Antibody Fv variants against archaeal ribosomal protein uL23

The surface of uL23 that this antibody Fv covers combines a short, tyrosine-rich strand, several helical segments and the loops beside them. It is largely hydrophobic, with a few charged side chains. The target is an archaeal protein of the large ribosomal subunit. All structures and binding effects described here come from computation, and only experiments could confirm them.

Target sequence: MNSNDIIYYPLMTESASLMVEMDNKLIFIVNLKAHKNDIKRAVEELYDVKVQKVTLLITPQGEKKAFVKLQPDFKASDVAIKLGLL

Starting design: VH: QVQLVQSGAEVKKPGSSVKVSCKASGYTDDKYYISWVRQAPGQGLEYLGIIYFRDGMANYNEKFKGRVTITADKSTSTAYMELSSLRSEDTAVYYCARQSIYLKDEGMRRQVWGQGTMVTVSS VL: DVVMTQSPLSLPVTLGQPASISCRSSQSLLLSDGDNPLYWFQQRPGQSPRRLIYEASNRVSGVPDRFSGSGSGTDFTLKISRVEAEDVGVYYCMQNRKGPLTFGQGTKLEIK

In silico complex, binder last:
């Protein structure tokens, strides 16, 4: 499964912005079939970062949401600025 | 090869509205941004706003607060920019541009631009 | 808003000679990773703008290597090592450090 098929889009909500600032985390909507290791690889490839941890949940709407914490040497806020999220 | 084709030139009266379309043709998916900028005659570029095509989430330049609306129609691969309460200073060429949502992608770096749409506001 | 100031606004150049365009921002654009979200665009006569340089110093694929960008913080430069006839047009810098996105006034490059 290609990285573009794994990562659908980053969330731009107010709560996502708080996690960027407070927790060094980015939130993505991802393919339902993607596992944590797939998501880690895809985010590292597409956003040029190193991932510390991936946490997943399925929303009531049936979407898979990935909470991607970056290694300390990488700032989620820098990524969000480059994407136009902040 | 993606191309962006914009709607044709328009002449409008002050106080009216204009809606410019931007249709993507060629290979397309819905995981990209469409941004809108304008250029008054003999002037530089001015940013209007951006939309994430897939979910329709838009952000606007505060200077155009209440006058600009940006939308997307996935079924026709078309983005729209509507500017209301037109004034003579809104006379400009309006451009759309497409870019990828991925930082390590040439689509984020290169962009694809529409040909521009001249909007003239005159009495 | 972040104000982007370009100089010169008009730049007549002899073919084959170098050109240099300055862009200054009213606030630092520097990110914590050392990158600067500063972009250079070229608009040839009668055409849409195109991106030449991203993140201050990186050429977009397909842009000739005679174009180079440099600078950090508040001061940025676009250089053309040997101006060619096809380089005629208006050049803009743009910042994406802080919303809204803002452009410089443009520098019109002409052949003497």
């Amino acid at each position: 499964m290609n990285s573009n098929d794994i990562i659908y889009y980053p969330l731009m909500t107010e709560s996502a912005s708080l996690m960027v600032e407070m927790d060094n985390k980015l939130i993505f909507i991802v393919n339902l079939k993607a596992h944590k290791n797939d998501i880690k690889r895809a985010v590292e490839e597409l956003y040029d970062v190193k991932v510390q941890k991936v946490t997943l949940l399925i929303t009531p709407q049936g979407e898979k949401k990935a909470f991607v914490k970056l290694q300390p040497d990488f700032k989620a806020s820098d990524v969000a600025i480059k994407l136009g999220l902040l | 090869q993606v191309q962006l084709v914009q709607s044709g030139a328009e002449v409008k009266k002050p106080g009216s509205s204009v809606k410019v379309s931007c249709k993507a043709s060629g290979y397309t998916d819905d995981k990209y941004y469409i941004s809108w900028v304008r250029q008054a005659p003999g002037q530089g570029l001015e940013y209007l706003g951006i939309i994430y095509f897939r979910d329709g989430m838009a952000n606007y330049n505060e200077k155009f607060k209440g006058r600009v609306t940006i939308t997307a129609d996935k079924s026709t691969s078309t983005a729209y920019m509507e500017l209301s309460s037109l004034r003579s200073e809104d006379t400009a060429v309006y451009y759309c541009a497409r870019q990828s949502i991925y930082l390590k992608d040439e689509g984020m770096r290169r962009q694809v631009w529409g040909q521009g749409t001249m909007v003239t506001v005159s009495s | 808003d972040v104000v982007m100031t370009q100089s010169p606004l008009s730049l007549p150049v002899t073919l084959g000679q170098p050109a240099s365009i300055s862009c200054r921002s009213s606030q630092s654009l520097l990110l914590s990773d050392g990158d600067n979200p500063l972009y250079w665009f070229q608009q040839r006569p009668g055409q849409s703008p195109r991106r030449l340089i991203y993140e201050a110093s990186n050429r977009v694929s397909g842009v000739p290597d005679r174009f180079s960008g440099s600078g950090s913080g508040t001061d940025f430069t676009l250089k053309i090592s040997r101006v060619e006839a096809e380089d005629v047009g208006v050049y803009y810098c743009m910042q994406n450090r802080k919303g809204p996105l803002t452009f410089g006034q443009g520098t019109k490059l002409e052949i003497k």

Residues are numbered sequentially along each chain, without an antibody numbering scheme. Each candidate is built on the current lead, initially the starting design, and compared with it.

Heavy-chain Lys104→Asp / light-chain Asp35→Ala is predicted to destabilize the complex. In the current lead, heavy-chain Lys104 in CDR-H3 lies against target Leu46 and Asp48, while light-chain Asp35 in CDR-L1 forms a salt bridge with target Lys82. The edits would put a negative charge beside a target aspartate and remove that bridge. Either could be costly, but the candidate has no reliable bound model and the effects cannot be separated.

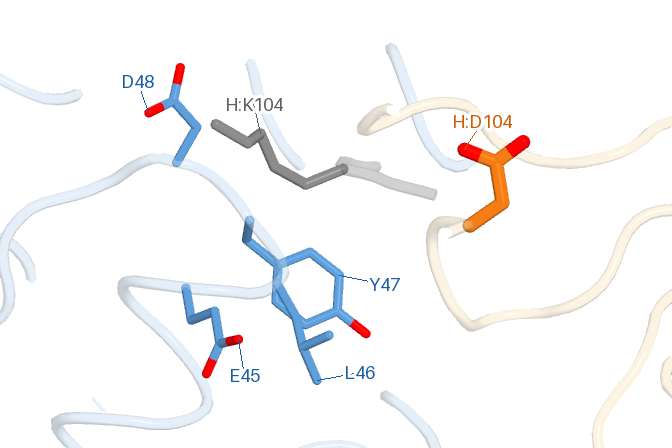
Heavy-chain Lys104→Asp is overlaid on the current lead's pose, with the old side chain gray, the new one orange and target Glu45, Leu46, Tyr47 and Asp48 blue. Throughout, dashed lines are the polar contacts of just the one model drawn; the text counts only contacts that most of the models share.

Heavy-chain Leu103→Tyr is predicted to bind worse. The leucine, in CDR-H3, sits among target Tyr47, Val79, Lys82 and Leu83, and its backbone hydrogen-bonds to that of target Leu46. The tyrosine's placement is uncertain, but a longer side chain with a polar tip may fit poorly in this mostly nonpolar space.

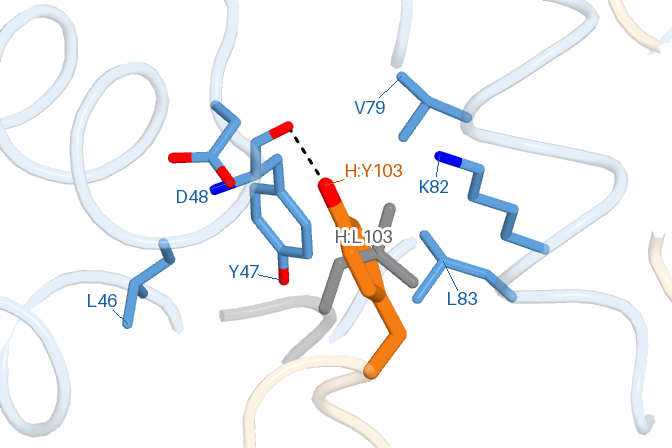
Heavy-chain Leu103→Tyr is shown among target Leu46, Tyr47, Val79, Lys82 and Leu83.

Heavy-chain Tyr102→Trp is disfavored by the calculation. The tyrosine contacts target Asn4, Ile7, Leu46 and Tyr47 and hydrogen-bonds to the Ile7 backbone. Tryptophan is aromatic too, but bulkier and without a hydroxyl, so it probably cannot reproduce this fit. No dependable structure shows what it does instead.

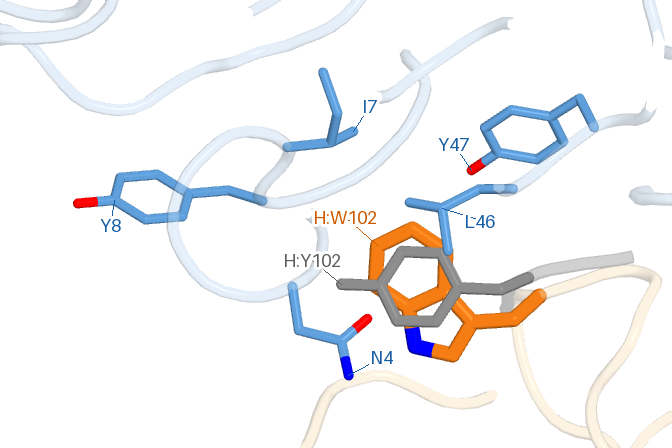
Heavy-chain Tyr102→Trp appears with target Asn4, Ile7, Leu46 and Tyr47.

For light-chain Asp33→Glu / Arg97→Ser, the predicted effect is negative. Light-chain Asp33 pairs with target Lys82 and makes a backbone hydrogen bond to target Asp78, whose like charge is close by. Light-chain Arg97 only grazes target Ile81. A longer acid might upset the spacing of these charges, although the binding geometry is unresolved and either edit could be responsible.

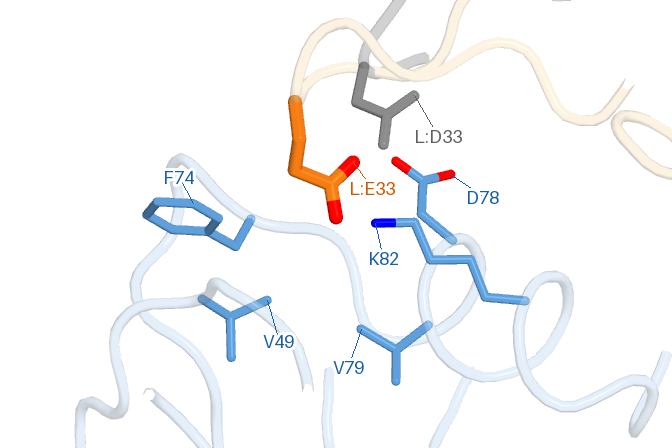
Light-chain Asp33→Glu is drawn near target Asp78, Val79 and Lys82.

Heavy-chain Leu103→Trp is expected to reduce affinity. It puts a large double ring where leucine fits between target Tyr47, Val79, Lys82 and Leu83, and yields no convincing bound arrangement. Together with the tyrosine result, this suggests that size and shape limit what the site accepts, even when the replacement is hydrophobic.

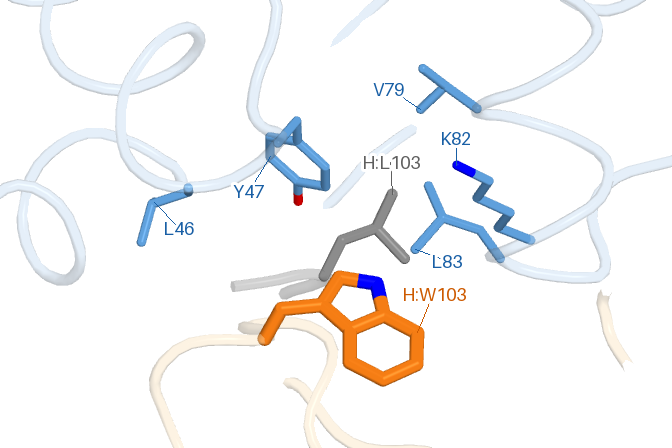
Heavy-chain Leu103→Trp is superimposed on the current lead's pose beside target Tyr47, Val79, Lys82 and Leu83.

The calculation disfavors light-chain Asp33→Asn. A neutral amide would ease repulsion from target Asp78 but give up the salt bridge to target Lys82. The candidate cannot be placed with confidence, though the result suggests that the attraction outweighs the repulsion.

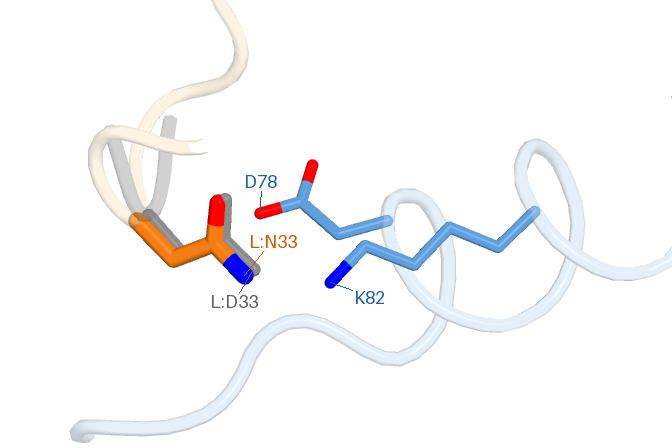
Light-chain Asp33→Asn is overlaid on the current lead's pose with target Asp78 and Lys82.

Heavy-chain Met108→Tyr is predicted to bind far better and becomes the current lead. The methionine rests on target Leu83, whereas the tyrosine only brushes target Lys82, which hardly explains the gain. Elsewhere, however, heavy-chain Tyr33 now meets target Leu83, and light-chain Asn96 hydrogen-bonds to the backbone of target Lys82. The ring may act indirectly, helping neighboring loops settle against this helix.

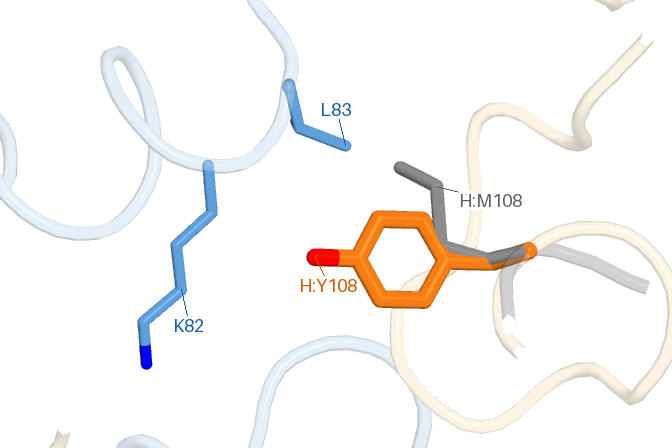
Heavy-chain Met108→Tyr is shown beside target Lys82 and Leu83.

Heavy-chain Tyr52→His / Tyr102→Lys is predicted to destabilize the complex severely. Heavy-chain Tyr52 in CDR-H2 covers target Tyr9 and Pro10, and heavy-chain Tyr102 supplies the packing and hydrogen bond around target Ile7. Neither replacement keeps a stable contact. The Fv shifts, and the heavy chain also loses the contacts of Tyr33 with target Leu83, Met57 with target Met12, and Leu103 with the target Leu46 backbone. The disruption thus spreads well beyond the edited pair.

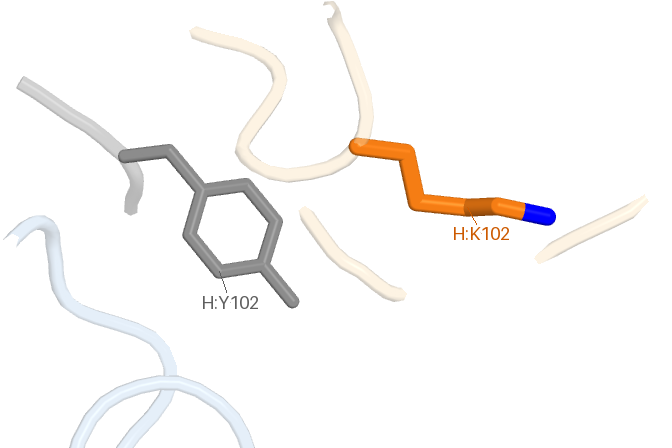
Heavy-chain Tyr102→Lys is shown with the current lead laid onto the candidate's pose and no target residue near enough to draw.

Light-chain Arg97→Val is strongly disfavored by the calculation. The arginine, in CDR-L3, has only a glancing contact with target Ile81, and the valine candidate has no trustworthy bound model. The contacts do not explain so large a loss; an effect on loop shape is one possibility.

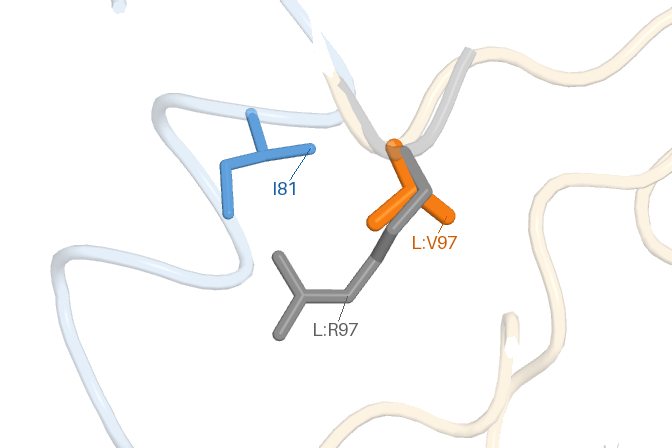
Light-chain Arg97→Val is superimposed on the current lead's pose near target Ile81.

Heavy-chain Leu103→Arg / light-chain Leu31→Pro is expected to reduce affinity sharply. The heavy-chain leucine lies against target Tyr47, Lys82 and Leu83, and the light-chain leucine against target Asp78, Ile81 and Lys82. Arginine would bring charge into a largely nonpolar site near a lysine, and proline could distort CDR-L1. Both explanations are tentative, since no clear binding mode emerges.

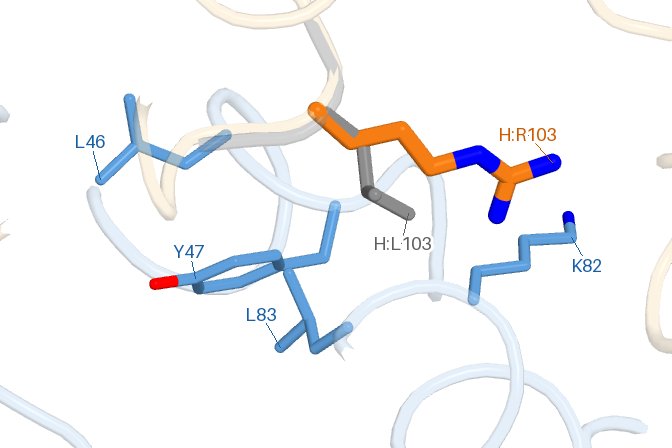
Heavy-chain Leu103→Arg is overlaid on the current lead's pose among target Leu46, Tyr47, Lys82 and Leu83.

With heavy-chain Ile101→Tyr, the predicted effect is strongly negative. The isoleucine touches target Tyr9, and the tyrosine reaches target Pro10 as well, but neighboring heavy-chain Tyr102 loses its contact with target Tyr47. The larger ring may gain its extra contact at the cost of unseating the rest of CDR-H3.

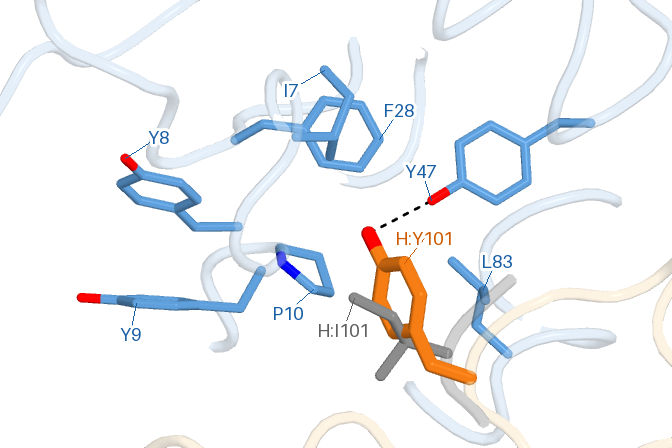
Heavy-chain Ile101→Tyr appears with target Tyr9, Pro10, Tyr47 and nearby residues.

Heavy-chain Tyr102→Leu / light-chain Asn96→Ser is predicted to bind far worse. Leucine cannot make the tyrosine's hydrogen bond to the target Ile7 backbone, and serine may be too short to reach the target Lys82 backbone as asparagine does. The new contacts are uncertain and neither edit is isolated, but every candidate that replaces heavy-chain Tyr102 is disfavored.

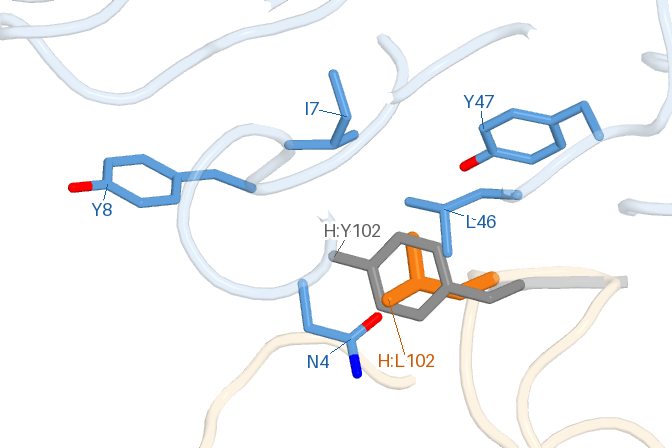
Heavy-chain Tyr102→Leu is drawn with target Asn4, Ile7, Leu46 and Tyr47.

Heavy-chain Tyr52→Ile / light-chain Gly99→Leu is predicted to stabilize the complex greatly, and both edits join the current lead. The isoleucine keeps the contact with target Tyr9 and trades target Pro10 for Met12, while heavy-chain Asp55 gains a hydrogen bond to target Tyr9. The leucine reaches target Leu86, where glycine offered no lasting contact. Both aliphatic side chains plausibly suit these hydrophobic loop residues, though their separate contributions are unknown.

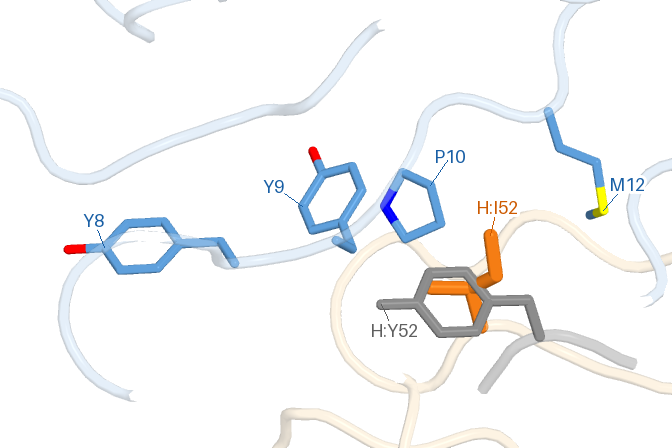
Heavy-chain Tyr52→Ile is shown against target Tyr8, Tyr9, Pro10 and Met12.

Heavy-chain Tyr33→Leu / light-chain Pro37→Val is expected to enhance affinity, and the pair is carried forward. The leucine, in CDR-H1, stays against target Leu83 but lacks the tyrosine's hydrogen bond to that residue's backbone, which heavy-chain Gln99 now engages. The valine lightly touches target Ili81 and Lys82, whereas the proline had no consistent partner. Heavy-chain Ile52 also reaches target Leu85, while heavy-chain Asp55 loses its hydrogen bond to target Tyr9. Better nonpolar packing may account for the pair's net gain.

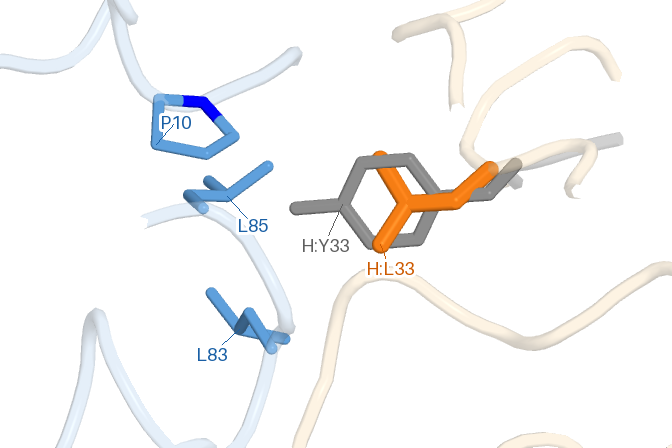
Heavy-chain Tyr33→Leu appears beside target Pro10, Leu83 and Leu85.

For heavy-chain Met57→Leu / light-chain Val37→Glu, the predicted effect is about neutral, and the current lead is kept. The leucine retains the methionine's contact with target Met12 but not with Thr13, and the glutamate lies more fully against target Lys82 without forming a salt bridge. Heavy-chain Leu33 picks up target Leu85 as heavy-chain Asn59 lets go of target Met12, so gains and losses may cancel.

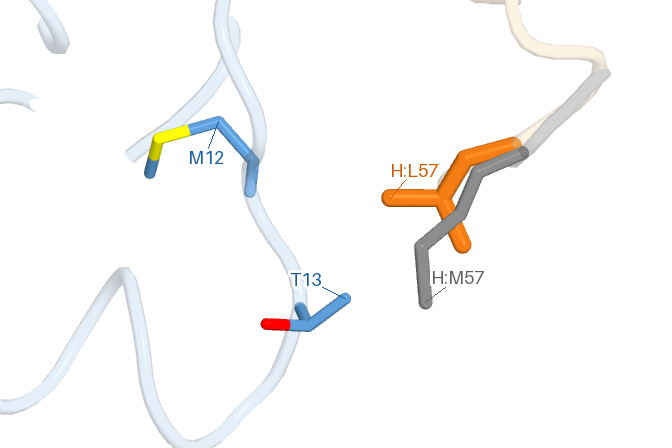
Heavy-chain Met57→Leu is drawn with target Met12 and Thr13.

The best design overall carries heavy-chain Tyr33→Leu / Tyr52→Ile / Met108→Tyr and light-chain Pro37→Val / Gly99→Leu. It is predicted to bind far better than the starting design, and its interface is modelled with confidence.

Final design: VH: QVQLVQSGAEVKKPGSSVKVSCKASGYTDDKYLISWVRQAPGQGLEYLGIIIFRDGMANYNEKFKGRVTITADKSTSTAYMELSSLRSEDTAVYYCARQSIYLKDEGYRRQVWGQGTMVTVSS VL: DVVMTQSPLSLPVTLGQPASISCRSSQSLLLSDGDNVLYWFQQRPGQSPRRLIYEASNRVSGVPDRFSGSGSGTDFTLKISRVEAEDVGVYYCMQNRKLPLTFGQGTKLEIK

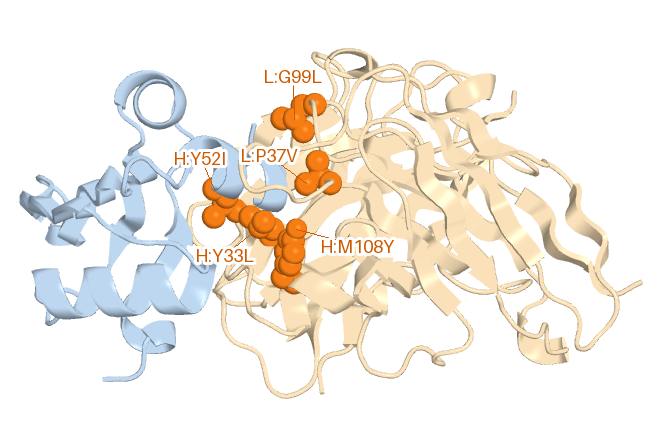
The whole final complex is shown with the target pale blue, the Fv pale orange and the side chains that differ from the starting design as orange spheres.

Against this surface of uL23, the predictions favor an interface centered on CDR-H3. In the heavy chain, that means compact Ile101 against target Tyr9 and Pro10, Tyr102 combining ring packing with hydrogen bonds to the target Asn4 and Ile7 backbone, aliphatic Leu103 between target Tyr47 and Leu83, and positive Lys104 by target Asp48. Tyrosine is preferred to methionine at heavy-chain position 108, where it hydrogen-bonds to the target Lys82 backbone in the final model.

Around that center, the favored design surrounds target Lys82 with acidic light-chain Asp33, Asp35 and Glu55, keeps light-chain Leu31 and Asn96 against the same helix, and uses aliphatic side chains at heavy-chain positions 33 and 52 and light-chain position 99 to cover target Met12, Leu83, Leu85 and Leu86. Several of these preferences rest on paired edits or modelled contacts alone. The predictions argue against aromatic bulk at heavy-chain positions 101 and 103, replacing heavy-chain Tyr102, neutralizing the acids around target Lys82, and assuming that a lightly contacting residue such as light-chain Arg97 is free to change.